# Antibody variants against a 4Fe-4S ferredoxin-type domain-containing protein

The target is a 4Fe-4S ferredoxin-type domain-containing protein.

Target sequence: MAKVVIDELRCKGCALCTAACPHGLLQLRRTISRQGFFPVELSSDKQDRCTSCALCAQMCPDLAISVFRKKKSE

Starting antibody Fv, numbered sequentially along each chain: VH: EVQLVQSGAEVKKPGSSVKVSCKASGGSFYRKYISWVRQAPGQGLEWMGAIFPVIGMTLYAQKFQGRVTITADESTSTAYMELSSLRSEDTAVYYCARAGGGPLELLYWGQGTLVTVSS VL: NFMLTQPHSVSESPGKTVTISCTRSSGSLSYKILQWYQQRPGSAPTTVIYEGSKRPSGVPDRFSGSIDSSSNSASLTISGLKTEDEADYYCQSRDSSSIPLVFGGGTKLTVL

Co-folded model of the target and the binder:
């Protein structure tokens, strides 16, 4: 499970969250969503660098970002 | 009101480069996509690429990849398109267009810049 | 990749109604990613329809847009035709999963 999940139906690609990430891990996707925007993404190779601080989610005006901690076990 | 004003017409020789400017007034470029579209004489519209200036993201049509460079200067609200290795078939009117709510809704258009490539 | 096919020309008399079609070759048309542009001779394009059916400020309500999913086709309808409506009209869309922006080939509208 990814630490950062973006709801592409909500994301309008404003890029505010890219500035909010202290590790610079987020970028706009180069393919559009069904809503006609370029949503933000955190690529799978960068997920492990995420510290789950949720600053990106706090910045998102469209409530498109959910942040999770990696669980060790059930 | 958003107005887009482009630089003047240019005459270029084959093999050279051209850089066309597009200055916005009445609104910010920074959080809006700016596209470049060209139209050869008697032909239709052809999208070349776009920039999202706030993060410097560029998108290029495959046909122009490697020959076109799109940039923006937030301090002057100006976008630029540079096309290199010019050929006679690059003779066209070059338009800039600013998006509205979506990234490639070309709502506001510049007046066009004629670039003529001749020997 | 996909293509947008428009008739090369259409004509109609002043006061009448004309419809310009735009058919997508593969993938579905979406209101969110469909625009129509008007270009009068010697002028820059202007937007007459965005998001499939919405009009920018200043565009008269006699311009309307629609999508027919069964034929995968968009339509620009102009009622009450005026001589100033004589222009080239382009549809434009993009793939929901693709970067390329695609224009139709354009339709010359003649008002006789």
């Amino acid at each position: 499970m990814a630490k950062v999940v973006i709801d592409e139906l909500r994301c309008k690609g404003c890029a505010l969250c890219t500035a909010a990430c202290p590790h610079g891990l987020l970028q706009l996707r180069r393919t559009i969503s069904r809503q006609g925007f370029f949503p933000v993404e955190l690529s799978s190779d960068k997920q492990d660098r995420c510290t789950s601080c949720a600053l990106c989610a706090q910045m998102c005006p469209d409530l498109a970002i959910s942040v999770f901690r990696k669980k060790k076990s059930e | 009101e958003v107005q887009l004003v482009q630089s003047g017409a240019e005459v270029k020789k084959p093999g050279s480069s051209v850089k066309v400017s597009c200055k916005a007034s009445g609104g910010s470029f920074y959080r809006k996509y700016i596209s470049w579209v060209r139209q050869a004489p008697g032909q239709g519209l052809e999208w070349m690429g776009a920039i999202f200036p706030v993060i410097g993201m560029t998108l290029y049509a495959q046909k122009f990849q490697g020959r076109v460079t799109i940039t923006a200067d937030e301090s002057t609200s100006t976008a630029y398109m540079e096309l290199s290795s010019l050929r006679s078939e690059d003779t066209a009117v070059y338009y800039c267009a600013r998006a509205g709510g979506g990234p490639l809704e070309l709502l506001y258009w510049g007046q066009g810049t004629l670039v003529t490539v001749s020997s | 990749n996909f293509m947008l096919t428009q008739p090369h020309s259409v004509s109609e008399s002043p006061g009448k109604t004309v419809t310009i079609s735009c058919t997508r070759s593969s993938g579905s048309l979406s209101y969110k990613i469909l625009q129509w542009y008007q270009q009068r001779p010697g002028s820059a394009p202007t937007t007459v329809i965005y998001e499939g059916s919405k009009r920018p400020s200043g565009v008269p309500d006699r311009f309307s847009g629609s999508i027919d999913s069964s034929s995968n086709s968009a339509s620009l309808t102009i009622s009450g035709l005026k001589t100033e409506d004589e222009a080239d009209y382009y549809c434009q869309s993009r793939d929901s999963s693709s970067i390329p922006l695609v224009f139709g080939g354009g339709t010359k509208l003649t008002v006789l």

Every structure and every effect on binding described here is a computational prediction, not a measurement.

## 1. Light-chain K32L

The starting antibody serves as the first reference. Its light-chain K32, in CDR-L1, only grazes target Q35, and K32L replaces this lysine with a shorter, nonpolar residue. Predicted binding is weaker, so lysine stays. The variant cannot be placed on the target with confidence, which leaves the cause open, although a polar side chain may be the better neighbour for a glutamine.

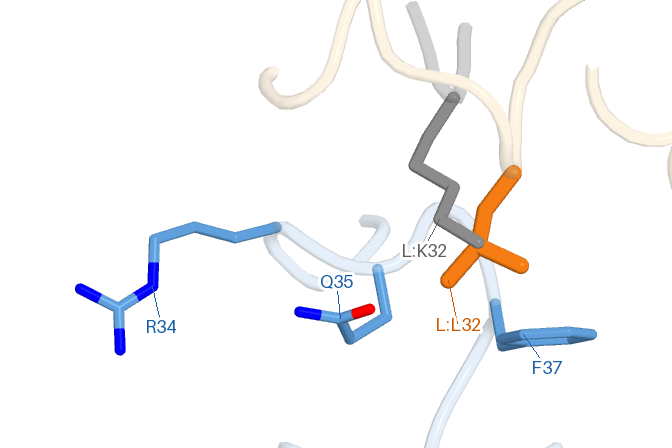
Light-chain K32L near target R34, Q35 and F37, with the old side chain in gray, the new one in orange and target residues in blue. The close-ups each come from a single predicted structure, whose polar contacts are dashed; the discussion ignores those that don't recur across predictions.

## 2. Light-chain I99W

Light-chain I99, in CDR-L3, makes no consistent contact with the target, and I99W puts a large aromatic group in its place. This design has weaker predicted binding and is set aside. No reliable binding mode emerges; one possibility is that the edge of the interface lacks room for an indole ring.

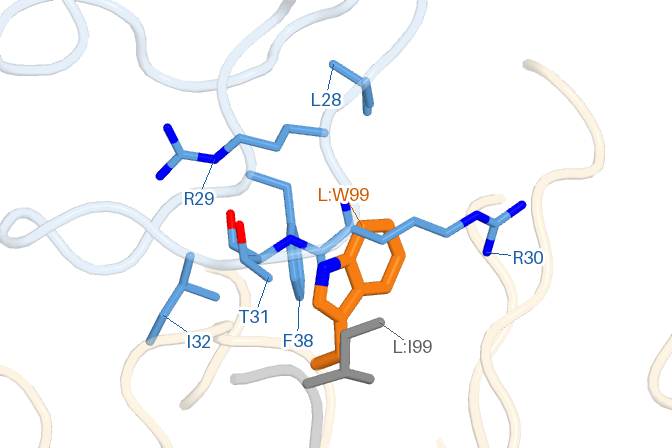
Light-chain I99W, superimposed on the reference pose, with target L28 to I32 and F38.

## 3. Heavy-chain Y33K

In CDR-H1, heavy-chain Y33 rests against target F38. Y33K exchanges its ring for a flexible, positively charged chain. The mutation weakens predicted binding, and the reference stands. The modelled complex is too uncertain to interpret, but lysine plausibly lacks the broad surface that tyrosine offers a phenylalanine.

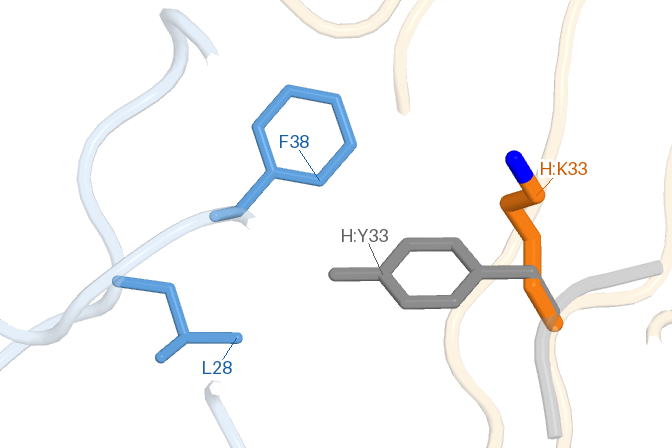
Heavy-chain Y33K, superimposed on the reference pose, with target L28 and F38.

## 4. Heavy-chain Y33W

Y33W replaces the same heavy-chain tyrosine, the partner of target F38, with a larger aromatic residue. Predicted binding is stronger, and this design becomes the reference.

Tryptophan keeps the contact with target F38. Nearby, heavy-chain F52 now meets target C14, while heavy-chain M57 loses touch with target F38. Together with the lysine result, this suggests that the position favors an aromatic face and that the wider indole covers the phenylalanine better, though the neighbouring adjustments may also contribute.

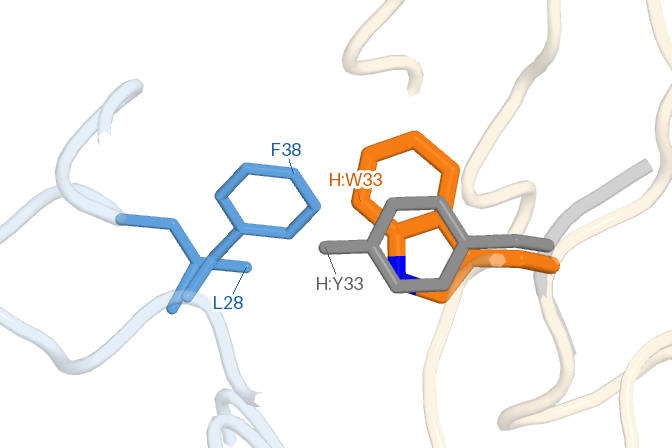
Heavy-chain Y33W beside target L28 and F38.

## 5. Heavy-chain I55F

Heavy-chain I55, in CDR-H2, lies against target A15 and L28. I55F keeps the position hydrophobic while changing a branched chain to a ring. Predicted binding is much weaker, and isoleucine is retained. The variant has no dependable pose, so the explanation is tentative: a rigid phenyl group may not fit where isoleucine meets these aliphatic residues.

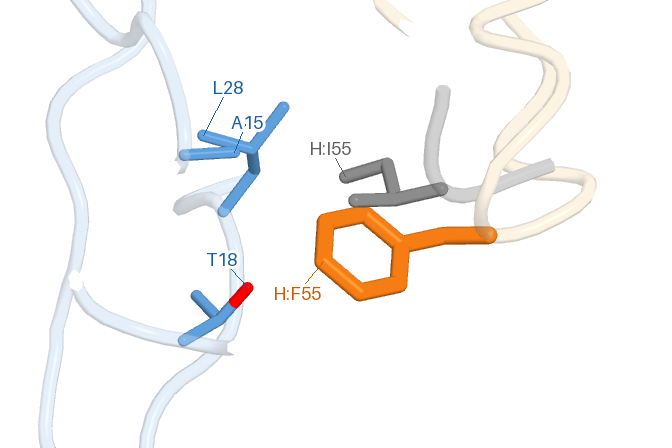
Heavy-chain I55F with target A15, T18 and L28.

## 6. Heavy-chain R31H

Heavy-chain R31, in CDR-H1, hydrogen-bonds to the backbone of target C14 and leans on target L16. With the shorter histidine of R31H, predicted binding is essentially unchanged, and the reference keeps arginine. Histidine loses the hydrogen bond and only brushes target L16. The arginine contacts therefore seem to add little, perhaps because water can satisfy the same backbone group.

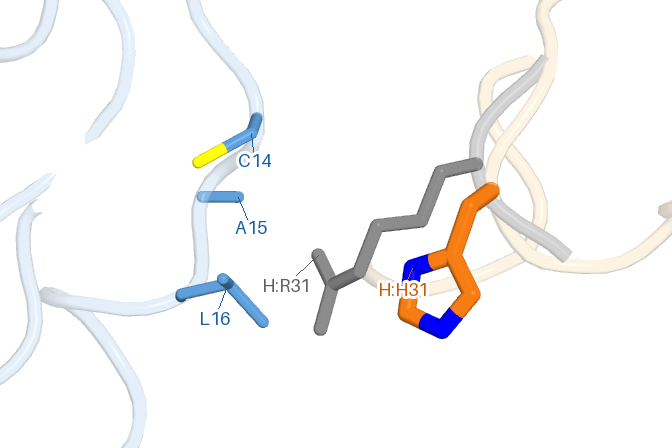
Heavy-chain R31H with target C14, A15 and L16.

## 7. Heavy-chain G102N

In CDR-H3, heavy-chain G102 makes only glancing contact with target G36 and F37. G102N adds a short polar side chain. Predicted binding stays about the same, so the mutation is not carried forward. Asparagine does form a hydrogen bond to the backbone of target Q35, but this may only repay the cost of stripping water from the amide or restricting the loop.

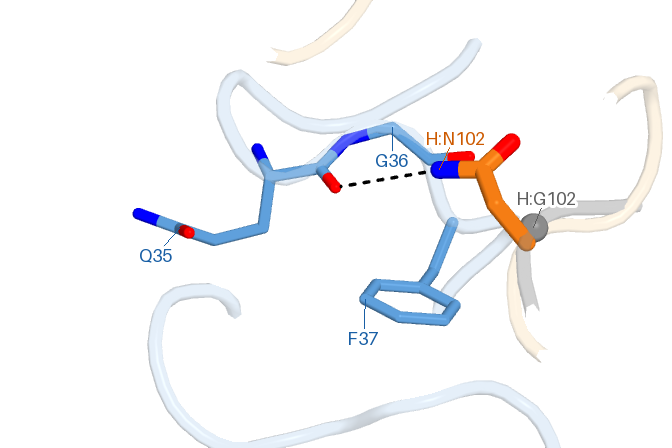
Heavy-chain G102N beside target Q35, G36 and F37.

## 8. Heavy-chain G102K

G102K replaces the same heavy-chain glycine, which skims target G36 and F37, with a long, positively charged residue. The result is stronger predicted binding, and this design takes over as the reference.

Lysine hydrogen-bonds to the backbone of target Q35 and also lies against target F37, while light-chain K32 gains a hydrogen bond to target Q35. Since asparagine reaches the same residue's backbone without benefit, a hydrogen bond alone seems insufficient. The likely advantage is a charged donor combined with a hydrocarbon stem long enough to cover the aromatic ring.

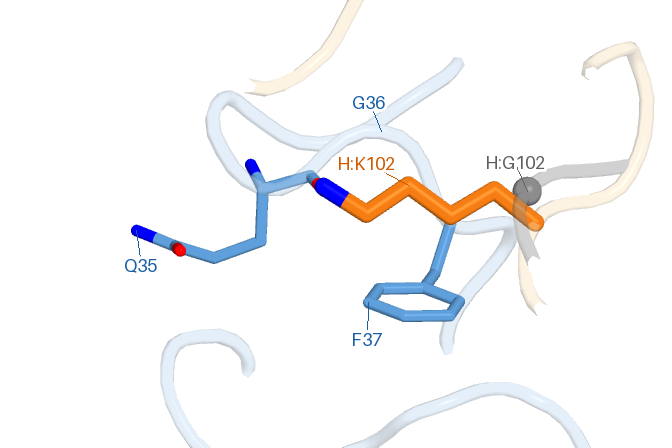
Heavy-chain G102K beside target Q35, G36 and F37.

## 9. Light-chain R94A

Light-chain R94, in CDR-L3, contacts target I32 in the reference. R94A cuts its side chain back to a methyl group. Predicted binding becomes stronger, and the mutation joins heavy-chain Y33W and G102K in the new reference.

Alanine still touches target I32, which now also meets heavy-chain L104 and light-chain I33. Heavy-chain L59 picks up a contact with target R30 as well. Removing the bulky, charged arginine probably lets nonpolar residues from both chains close around the target isoleucine.

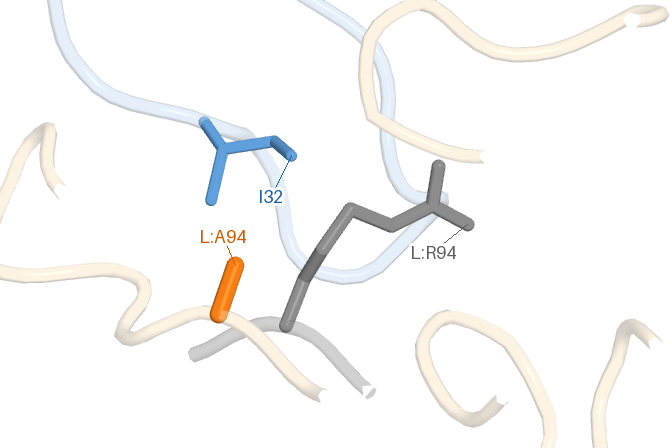
Light-chain R94A next to target I32.

## 10. Light-chain I99V

In the current reference, light-chain I99 rests against target R30. I99V shortens the side chain by one carbon. There is no appreciable change in predicted binding, and isoleucine stays. Valine has no persistent contact with the target, which suggests that this peripheral interaction contributes little.

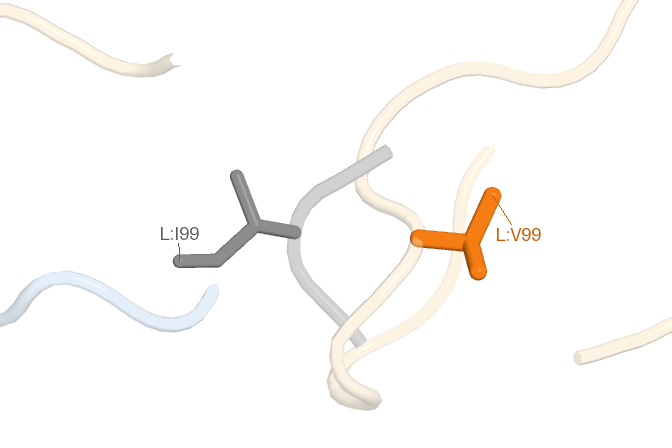
Light-chain I99V, with the reference antibody superimposed on the new pose and no target residue near enough to be drawn.

## 11. Heavy-chain P103L

Heavy-chain P103, in CDR-H3, sits against target F37 and F38. P103L trades its constrained ring for a larger, more flexible side chain. Predicted binding is far weaker, and proline is kept.

Leucine touches target F38 but no longer F37. Heavy-chain L59 also parts from target R30, and heavy-chain L104 from target I32. These wider losses suggest that proline holds the loop in a shape that seats other parts of the interface.

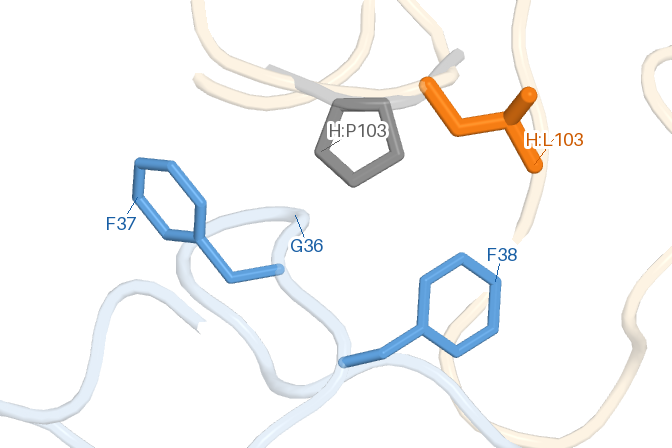
Heavy-chain P103L with target G36, F37 and F38.

## 12. Heavy-chain K102L

Heavy-chain K102 now hydrogen-bonds to the backbone of target Q35 and lies along target G36 and F37. K102L makes the position purely hydrophobic. This gives weaker predicted binding, so the reference is unchanged.

Leucine preserves the packing against target G36 and F37, but its side chain cannot form the hydrogen bond, and light-chain I33 loses contact with target G36. Nonpolar contact apparently supplies only part of what lysine offers.

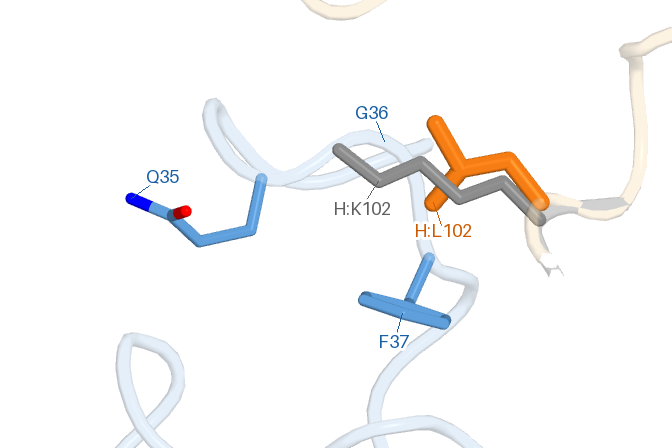
Heavy-chain K102L beside target Q35, G36 and F37.

## 13. Light-chain I33F

Light-chain I33, in CDR-L1, touches target I32 and G36. When I33F introduces an aromatic ring here, predicted binding is weaker, and the design is dropped. Despite its greater size, phenylalanine holds no stable contact with the target, perhaps because it cannot fit beside the target loop and turns away.

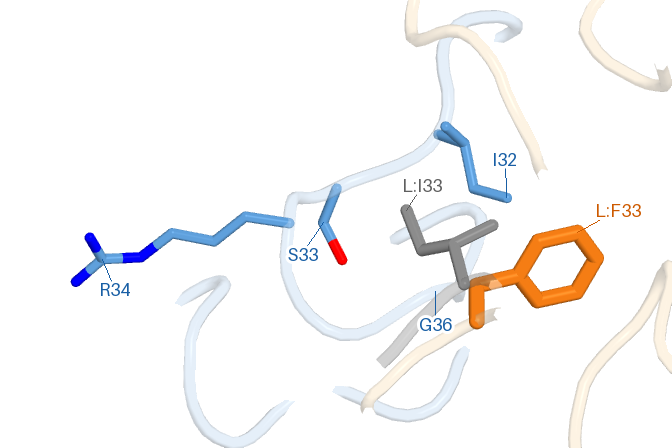
Light-chain I33F with target I32, S33, R34 and G36.

## 14. Heavy-chain K102E

K102E reverses the charge of the heavy-chain lysine that bonds to the backbone of target Q35 and contacts target G36 and F37. Predicted binding is much weaker than for the reference, which keeps lysine.

Glutamate retains only the contact with target F37. Its carboxylate cannot donate a hydrogen bond and may be repelled by backbone carbonyl oxygens. That repulsion, or the cost of burying an unpaired charge, could explain why it fares worse than neutral leucine.

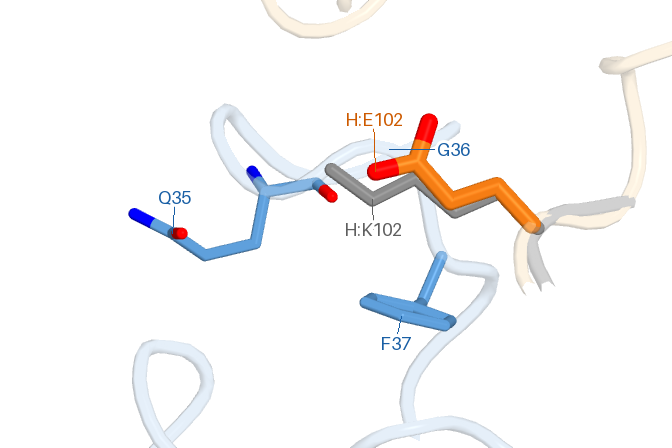
Heavy-chain K102E beside target Q35, G36 and F37.

## 15. Light-chain I33Q

I33Q places a flexible polar residue where light-chain I33 meets target I32 and G36. Predicted binding is comparable to that of the reference, and isoleucine remains. Glutamine preserves these contacts, although heavy-chain L104 no longer reaches target I32. Set against the phenylalanine result, this implies that shape matters more here than hydrophobicity.

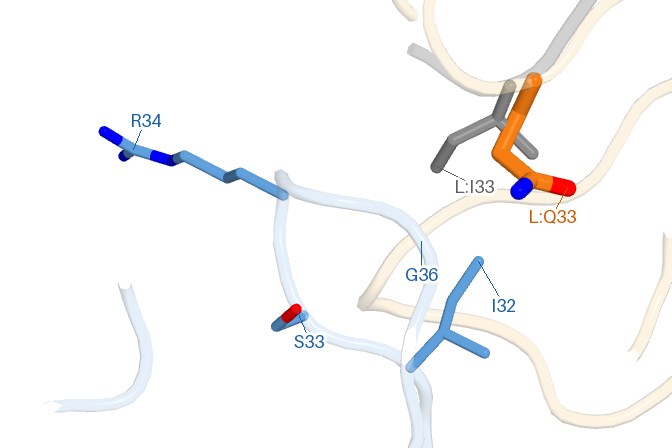
Light-chain I33Q with target I32, S33, R34 and G36.

## The best design and what the target favors

Design 9 is the best overall, carrying heavy-chain Y33W and G102K with light-chain R94A. Its predicted binding is much stronger than that of the starting antibody, and its interface is modelled with confidence.

Final sequence: VH: EVQLVQSGAEVKKPGSSVKVSCKASGGSFYRKWISWVRQAPGQGLEWMGAIFPVIGMTLYAQKFQGRVTITADESTSTAYMELSSLRSEDTAVYYCARAGGKPLELLYWGQGTLVTVSS VL: NFMLTQPHSVSESPGKTVTISCTRSSGSLSYKILQWYQQRPGSAPTTVIYEGSKRPSGVPDRFSGSIDSSSNSASLTISGLKTEDEADYYCQSADSSSIPLVFGGGTKLTVL

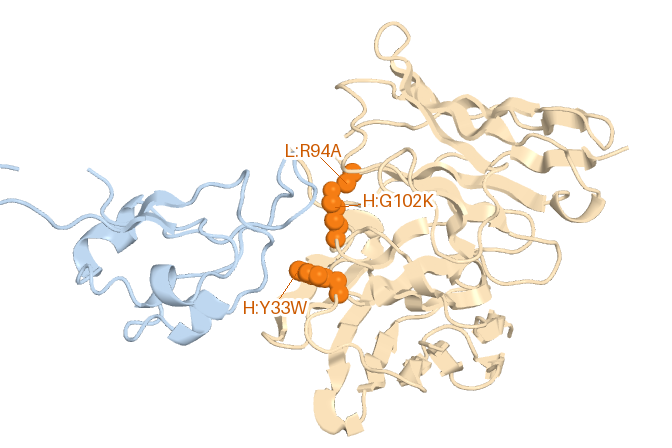
The whole final complex, with the target in pale blue, the antibody in pale orange and the side chains that differ from the start as orange spheres.

The predictions favor an antibody that fits closely around the target loop from L28 to F38. Target F37 and F38 are best served by tryptophan at heavy-chain position 33, proline at heavy-chain 103 and lysine at heavy-chain 102, whose amine also reaches the backbone of target Q35. Target I32 favors a small residue at light-chain 94, flanked by heavy-chain L104 and by isoleucine or glutamine at light-chain 33. In CDR-H2, the hydrophobic heavy-chain residues F52, I55, M57 and L59 cover the surface around target L28 and R30, though only I55 is varied here. Heavy-chain 31 and light-chain 99 appear less critical, accepting histidine and valine respectively.

The changes most strongly disfavored in the predictions are phenylalanine at heavy-chain 55, a negative charge at heavy-chain 102 and leucine in place of heavy-chain P103. Also best avoided are large aromatic residues at light-chain 33 and 99, lysine at heavy-chain 33, and leucine in place of either light-chain K32 or heavy-chain K102.